Amino acid replacements in a nanobody designed against a Pleurotus protein

The starting design is a 122-residue nanobody (VHH) that sits with its CDR2 and CDR3 loops against a ubiquitin-like protease family profile domain-containing protein from Pleurotus. Every structure and outcome here reflects a computed view of the interface, not a laboratory measurement.

Target sequence: MVMSPARSNDIRQTHDRSQAGLKPDRLAPGSLYIVTQPLINGRFHWSLLSVDLNGSITQYQWHEYHGGRTAEKYSAQHIERTSSIYNGINVLAYFKIGGYRHIDQDHFDECCREVFKWSYGTVQENRAHDITPKTWLLRVLDQFVTGGVIVRFDTVQDLEYAVATLSRYKERQFLEAFLKQQPYIAPVMEL

Starting design: QVQLQESGGGSVQAGGSLTLSCAASGYTDSIKSMGWFRQAPGKENEGVAAIILEIDHPTYADSVKGRFTISRDNAKDTVYLRMNSLKPEDTAIYYCASSRRPALVPGEGLYWGQGTQVTVSS

The predicted pose of the binder on its target:
């Protein structure tokens, strides 16, 4: 059993305990998260989780699809709280993106669809044209910065570096837990 | 509970250099990022440089890339801003900021120093 990290004796952390017996949601309403998931070949799958003002979660991603003539597609999918991705199963971390101004699902979906309009017939050919889950996600973030949906002074490339580097640190912990047959608890990290 | 003390400001001619420092005290274990904002007369406050302490990753505004370098003490309680090739446009009050978040995000729970003046004359 992996124990949760011990919190410091910060007075505010102590007062958060005044809600003992309540389990607040892991992901905050009106927020945007980048989620990284480990792949067999030592790379990561990148996707976005958007939480609306009512707490409903949608995953937006570019991913492999085996039901057609193209190798990959864009999908937007509702995420239940019983799902693997919500419960941290096969997840390295959830990165809450600061400076995000919540937009509704229709506007979010519209931005996502404008990024990659088509896929080649193989994943290998997509990669040769820089079509990947990560590049798709970064272009969505570029649109959000340009459109004022994300307001920050740093760049999308700075976010990319932070997410990638922190995920590699967490991958080491994930693999160690796997080898020791111990649970891994994916953290929520704010960027 | 976090106190930030800037130092190193002053006057310099264009093309010159200055190094600012910011020492943090109080609840410094909670600090995850530190950096610098500046405000010129009649202008909005703007981000200059920041460092994500856990991964030692610096970030910079476009206007200062290649000229300014942010760095930190090994103890992570002090950060420095080395400013080279200074221009009159860099004239501003420079504020140290810190956050319990890994990134400095405007309007989101930042702790501020009192500021230090940098003046660059032509």
């Amino acid at each position: 059993m992996v124990m949760s990290p011990a919190r410091s004796n910060d007075i505010r952390q102590t007062h958060d305990r005044s809600q003992a017996g309540l389990k607040p949601d892991r992901l905050a309403p009106g927020s945007l998260y980048i989620v990284t998931q480990p792949l067999i070949n030592g790379r990561f799958h990148w996707s976005l989780l958007s939480v609306d003002l009512n707490g409903s979660i949608t995953q937006y991603q570019w991913h492999e699809y085996h039901g057609g003539r193209t190798a990959e597609k864009y999908s937007a999918q509702h995420i239940e709280r019983t799902s693997s991705i919500y419960n941290g199963i096969n997840v390295l971390a959830y990165f809450k993106i600061g400076g995000y101004r919540h937009i509704d699902q229709d506007h979010f979906d519209e931005c996502c669809r404008e990024v990659f309009k088509w896929s080649y017939g193989t994943v290998q050919e997509n990669r040769a044209h820089d079509i990947t889950p990560k590049t798709w996600l970064l272009r969505v973030l570029d649109q959000f910065v340009t459109g004022g949906v994300i307001v920050r002074f740093d760049t999308v490339q700075d976010l990319e570096y932070a997410v990638a580097t922190l995920s590699r640190y967490k991958e080491r912990q994930f693999l160690e837990a796997f080898l020791k047959q111990q649970p891994y608890i994916a953290p929520v990290m704010e960027l | 509970q976090v106190q930030l003390q800037e130092s190193g400001g002053g006057s310099v001619q264009a093309g010159g250099s200055l190094t600012l420092s910011c020492a943090a005290s109080g609840y410094t274990d909670s600090i995850k990022s530190m950096g610098w904002f500046r405000q010129a007369p009649g202008k909005e406050n703007e981000g200059v440089a920041a460092i994500i302490l856990e991964i030692d990753h610096p970030t910079y505004a476009d206007s200062v890339k290649g000229r300014f370098t942010i760095s930190r003490d090994n103890a992570k309680d002090t950060v420095y801003l080395r400013m080279n090739s200074l221009k009159p446009e860099d004239t501003a009050i420079y504020y140290c900021a810190s956050s319990r978040r890994p990134a400095l995000v405007p309007g989101e729970g930042l702790y501020w120093g009192q500021g230090t003046q940098v003046t660059v004359s032509s």

Residues are numbered sequentially along each chain, not by an antibody scheme. CDR2 lies along a helical part of the target, where binder I55 rests against Y161, A162, T165, L166 and Y169, and binder E54 meets L166. Binder H57 hydrogen-bonds to target D158 and leans on Y161, while binder T59 contacts target D154 and D158. In CDR3, R101 forms a salt bridge with target E190, and binder P102, A103 and V105 touch target E190, L191 and G98, respectively. Each mutant is built on and compared with the template, meaning the best design so far.

Against the target, the H57F form is predicted to perform far worse than the template. Phenylalanine keeps a ring that could lie against target Y161, but it lacks the nitrogens that let histidine hydrogen-bond to D158. Losing that bond may be why the mutant has no reliable modelled position on the target.

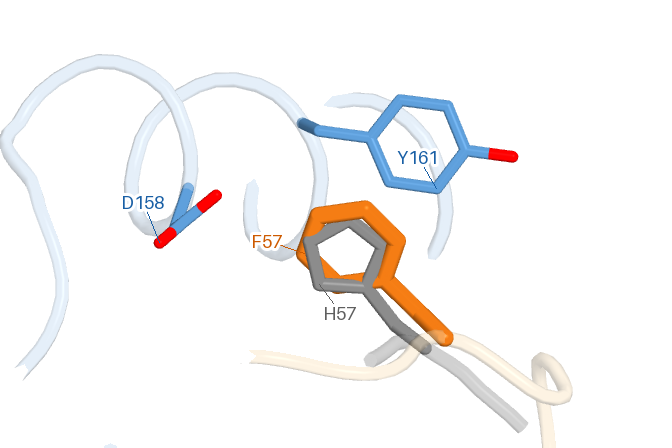
Binder replacement H57F is shown with the old side chain in gray, the new one in orange, and target D158 and Y161 in blue. Throughout, dashed lines are the polar contacts of just the one model drawn; the text goes by what most predictions agree on, which may be fewer bonds.

If H57W is introduced, the predicted verdict for binding is severe impairment. Tryptophan does carry a ring NH, but on a larger frame that probably cannot present it to target D158 as histidine does. The complex is too uncertain for new contacts to be assigned.

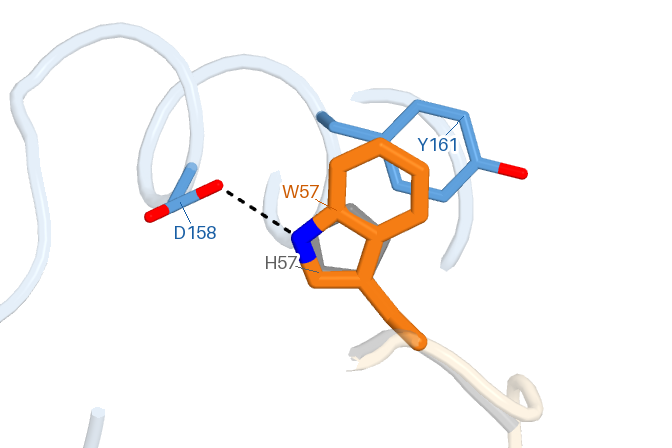
H57W is shown beside target D158 and Y161.

Introducing H57S brings a steep decline in predicted binding, with no dependable placement of the nanobody. Serine is polar, but it is likely too short to reach target D158 and offers little surface to Y161. Excess bulk therefore cannot be the only difficulty at this position.

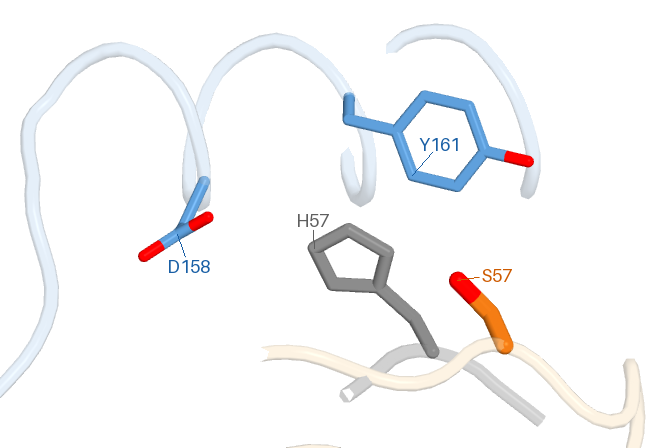
H57S appears with target D158 and Y161.

The combined effect of H57N, R100Y and V105A on predicted binding is a large reduction. Asparagine removes the ring beside target Y161, alanine trims the side chain touching target G98, and tyrosine replaces a CDR3 arginine that has no consistent target partner. No clear binding mode emerges, and the three contributions cannot be separated.

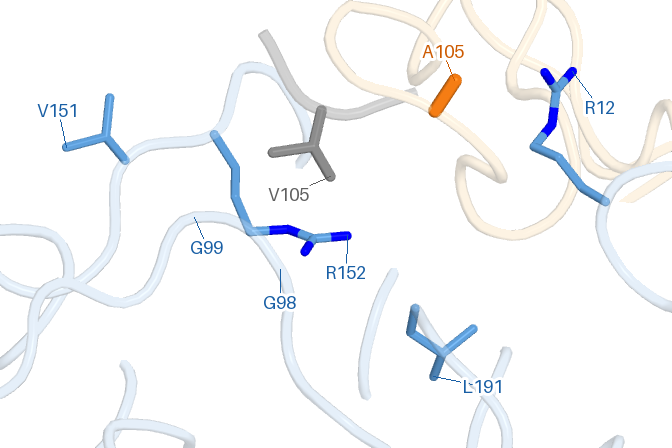
V105A, with the mutant overlaid on the template's pose, is shown among target R12, G98, G99, V151, R152 and L191.

The E54F form is predicted to bind less well than the template. The CDR2 glutamate touches target L166, whereas phenylalanine reaches both L166 and Y169. An aromatic ring would seem to suit these largely nonpolar neighbours, so the contacts do not explain the decline.

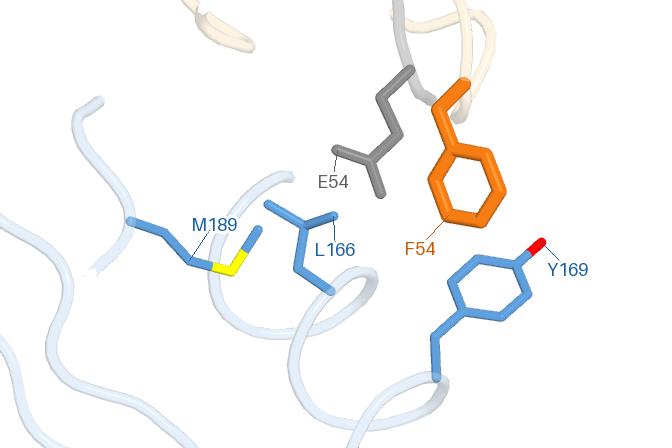
E54F is shown with target L166, Y169 and M189.

If H57L is introduced, binding is expected to be badly impaired. Leucine could offer nonpolar surface to target Y161 but has no donor for D158, and the mutant's placement is unresolved. Together, the single replacements here suggest that the site needs histidine's combination of a compact ring and a well-placed donor.

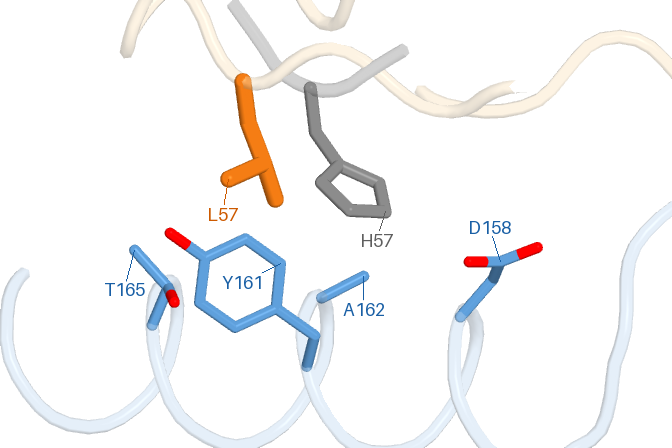
H57L is drawn alongside target D158, Y161, A162 and T165.

Introducing I55V gives a sharp fall in computed binding. Valine is only one carbon smaller, yet the nanobody can no longer be positioned with confidence. The full reach of isoleucine may be needed to fill the helical surface formed by target Y161, A162, T165, L166 and Y169.

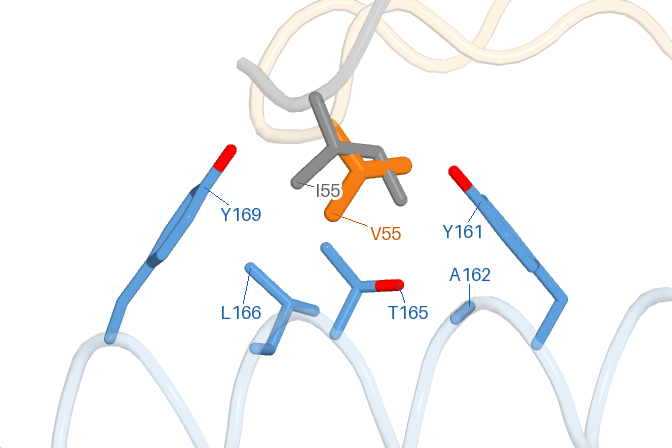
I55V is superimposed on the template's pose with target Y161, A162, T165, L166 and Y169.

Judged against the template, the effect of H57F, R100P and V105S is a large loss of predicted binding. Proline restricts the CDR3 backbone, and serine puts a small polar group where valine met target G98. No trustworthy complex results, but H57F is very damaging alone, so little can be inferred about the other two replacements.

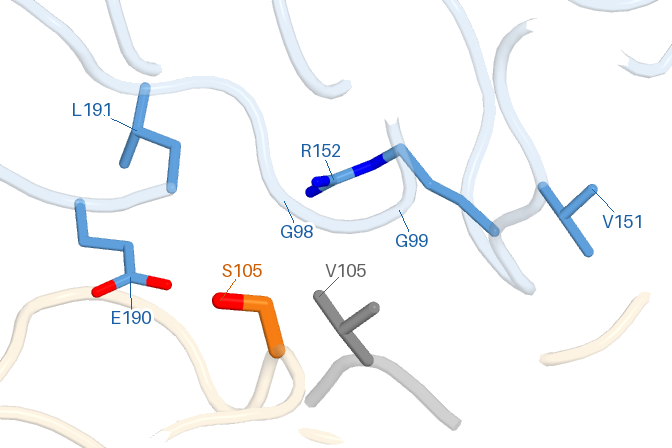
V105S is shown among target G98, G99, V151, R152, E190 and L191.

The form carrying E54I, R100P and A103Y performs far worse than the template in the prediction. Isoleucine puts a branched side chain beside target L166, proline may reshape CDR3, and tyrosine may crowd the spot where alanine meets target L191. The new arrangement is uncertain, and none of these changes is isolated.

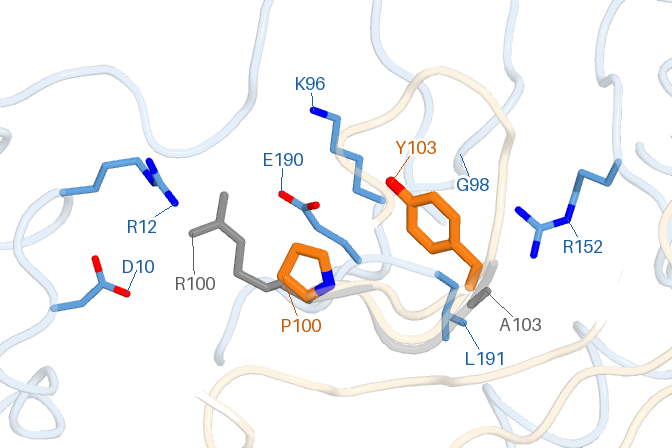
A103Y and R100P, overlaid on the template's pose, appear with target D10, R12, K96, G98, R152, E190 and L191.

If I52L is introduced, the computed verdict is a major impairment. This CDR2 isoleucine only grazes target A162, too light a contact to explain why the leucine mutant lacks a well-defined position. Moving the side-chain branch may disturb the shape of the loop.

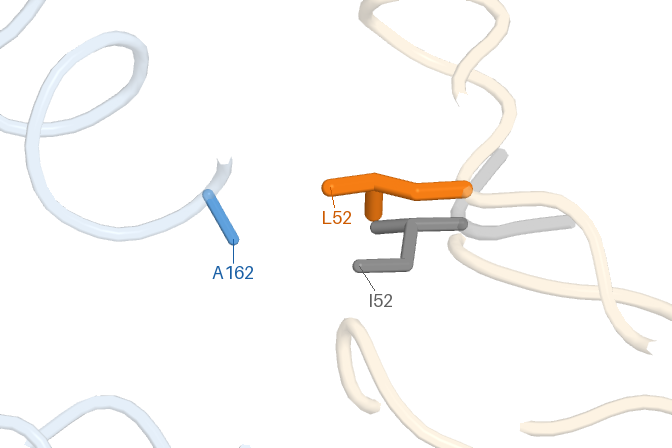
I52L is shown next to target A162.

Introducing I55G produces a large drop in predicted binding and leaves the binding mode undetermined. Glycine removes the whole side chain that lay along the target helix from Y161 to Y169, and it may also loosen CDR2. As with valine, the result suggests a need for enough hydrophobic volume here.

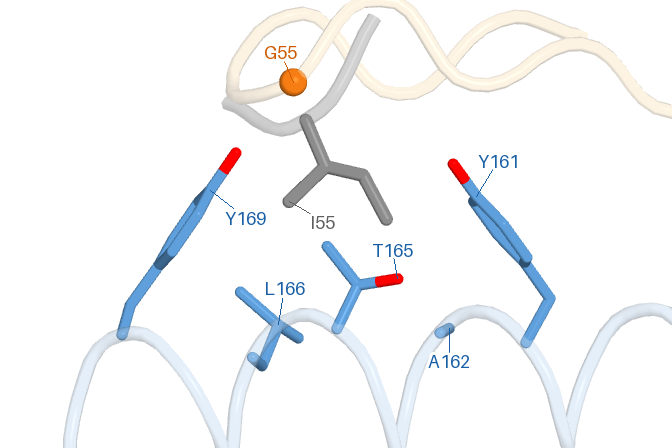
I55G is laid onto the template's pose beside target Y161, A162, T165, L166 and Y169.

The effect of L104R on modelled binding is a severe reduction. The CDR3 leucine only brushes target F153, and no reliable contacts can be given for arginine. A long, charged side chain may be hard to accommodate near that aromatic ring or within the binder's own loop.

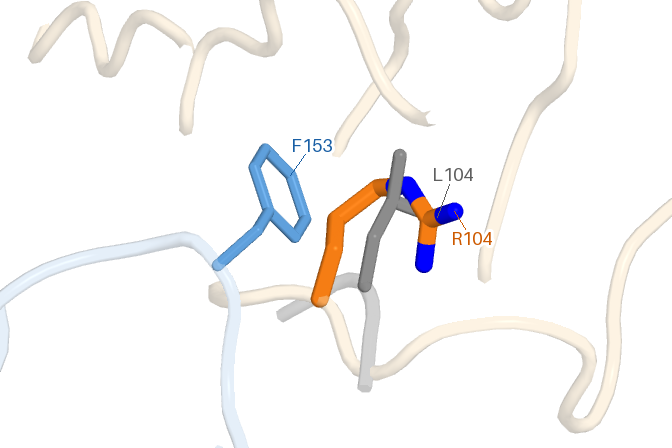
L104R is drawn with target F153.

Against the target, the L53F form is predicted to perform better than the template. Neither leucine nor phenylalanine at this CDR2 position keeps a steady hold on the target, so direct contacts do not account for the gain. The ring might help support the loop that presents binder I55 and H57. The L53F mutant replaces the starting design as the template.

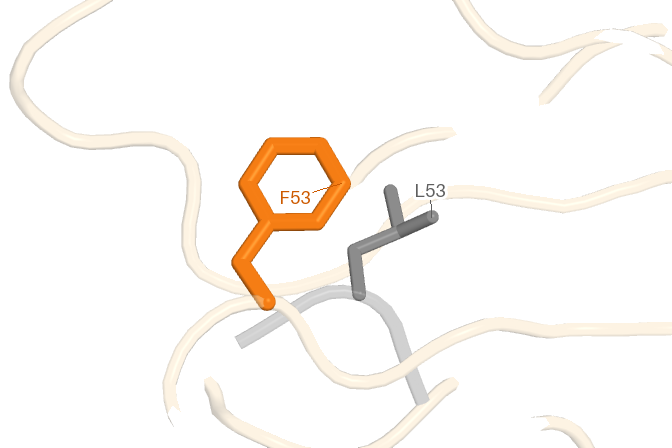
L53F is shown with no target residue close enough to be drawn.

If E54F, T59Y and V105N are introduced, predicted binding is heavily impaired. In the current template, binder E54 contacts target L166 and Y169, binder T59 meets D154 and D158, and binder V105 meets G98; the mutant has no convincing placement. Tyrosine may be too large for the space beside the aspartates, and asparagine makes a nonpolar contact polar. E54F was unfavorable alone in the starting design, but its share here is unknown. The template is unchanged.

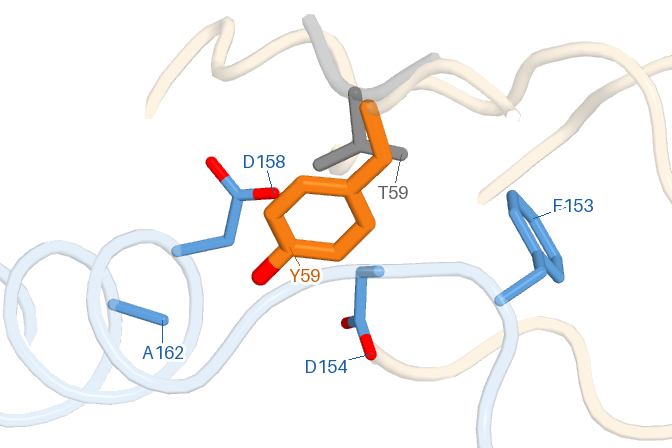
T59Y appears with target F153, D154, D158 and A162.

Introducing P102Q yields an improvement in predicted binding. In the template, this CDR3 proline lies against target L191. Glutamine keeps that contact, reaches target L166, and forms a backbone-to-backbone hydrogen bond with E190 in a target strand. Proline has no backbone NH and a restricted geometry, so the gain may owe as much to its removal as to the glutamine side chain. P102Q joins L53F in the template.

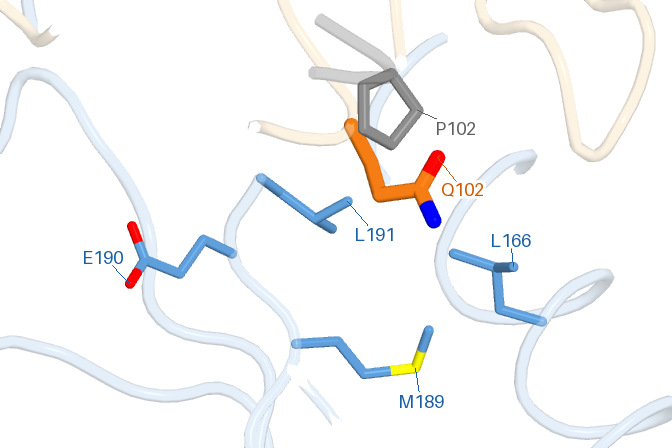
P102Q is shown with target L166, M189, E190 and L191.

The joint effect of A50G, G109V and L110G, judged against the template, is an improvement in predicted binding. Binder A50 in CDR2 rests against target F153, which glycine only skims, while CDR3 positions 109 and 110 have no lasting target contact before or after. Elsewhere, binder L104 and P106 settle against target F153 and binder Q102 gains packing with target E190, although binder E108 loses its contact with target G98. CDR3 may be shifting around F153, but no single replacement can be credited. All three are retained.

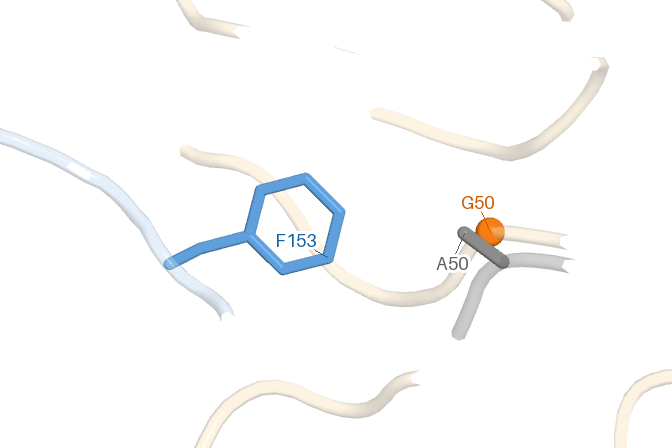
A50G is drawn beside target F153.

The best design overall carries A50G, L53F, P102Q, G109V and L110G. It is predicted to bind far better than the starting design, and its interface is modelled with confidence.

Final design: QVQLQESGGGSVQAGGSLTLSCAASGYTDSIKSMGWFRQAPGKENEGVAGIIFEIDHPTYADSVKGRFTISRDNAKDTVYLRMNSLKPEDTAIYYCASSRRQALVPGEVGYWGQGTQVTVSS

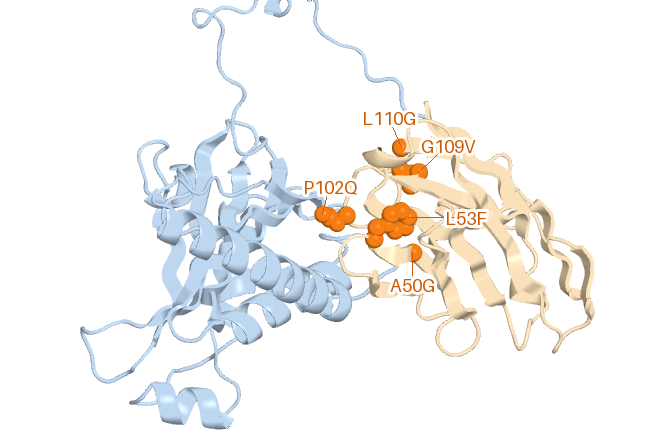
The whole final complex is shown with the target in pale blue, the binder in pale orange, and the side chains that differ from the start as orange spheres.

Along the target helix, the predictions favor a closely fitted CDR2. Binder I55 supplies hydrophobic bulk across the stretch from target Y161 to Y169, and binder H57 supplies a compact ring that hydrogen-bonds to target D158. Flanking them, the best design keeps a small T59 against the target aspartates and keeps E54, preferred over phenylalanine, against target L166 and Y169.

At the target's terminal strand, the favored CDR3 has a positive R101 that pairs with target E190 and hydrogen-bonds to the L191 backbone, a Q102 whose backbone bonds to that of E190, and a small A103 against L191. At the target's loops, nonpolar binder L104 and P106 cover F153, binder V105 meets G98, and binder E108 hydrogen-bonds to the G99 backbone. The predictions also favor binder F53 and, as a group, G50, V109 and G110, despite their making little or no direct contact. They argue against shortening I55, exchanging H57, putting arginine at binder position 104, or assuming that a conservative replacement such as I52L is harmless.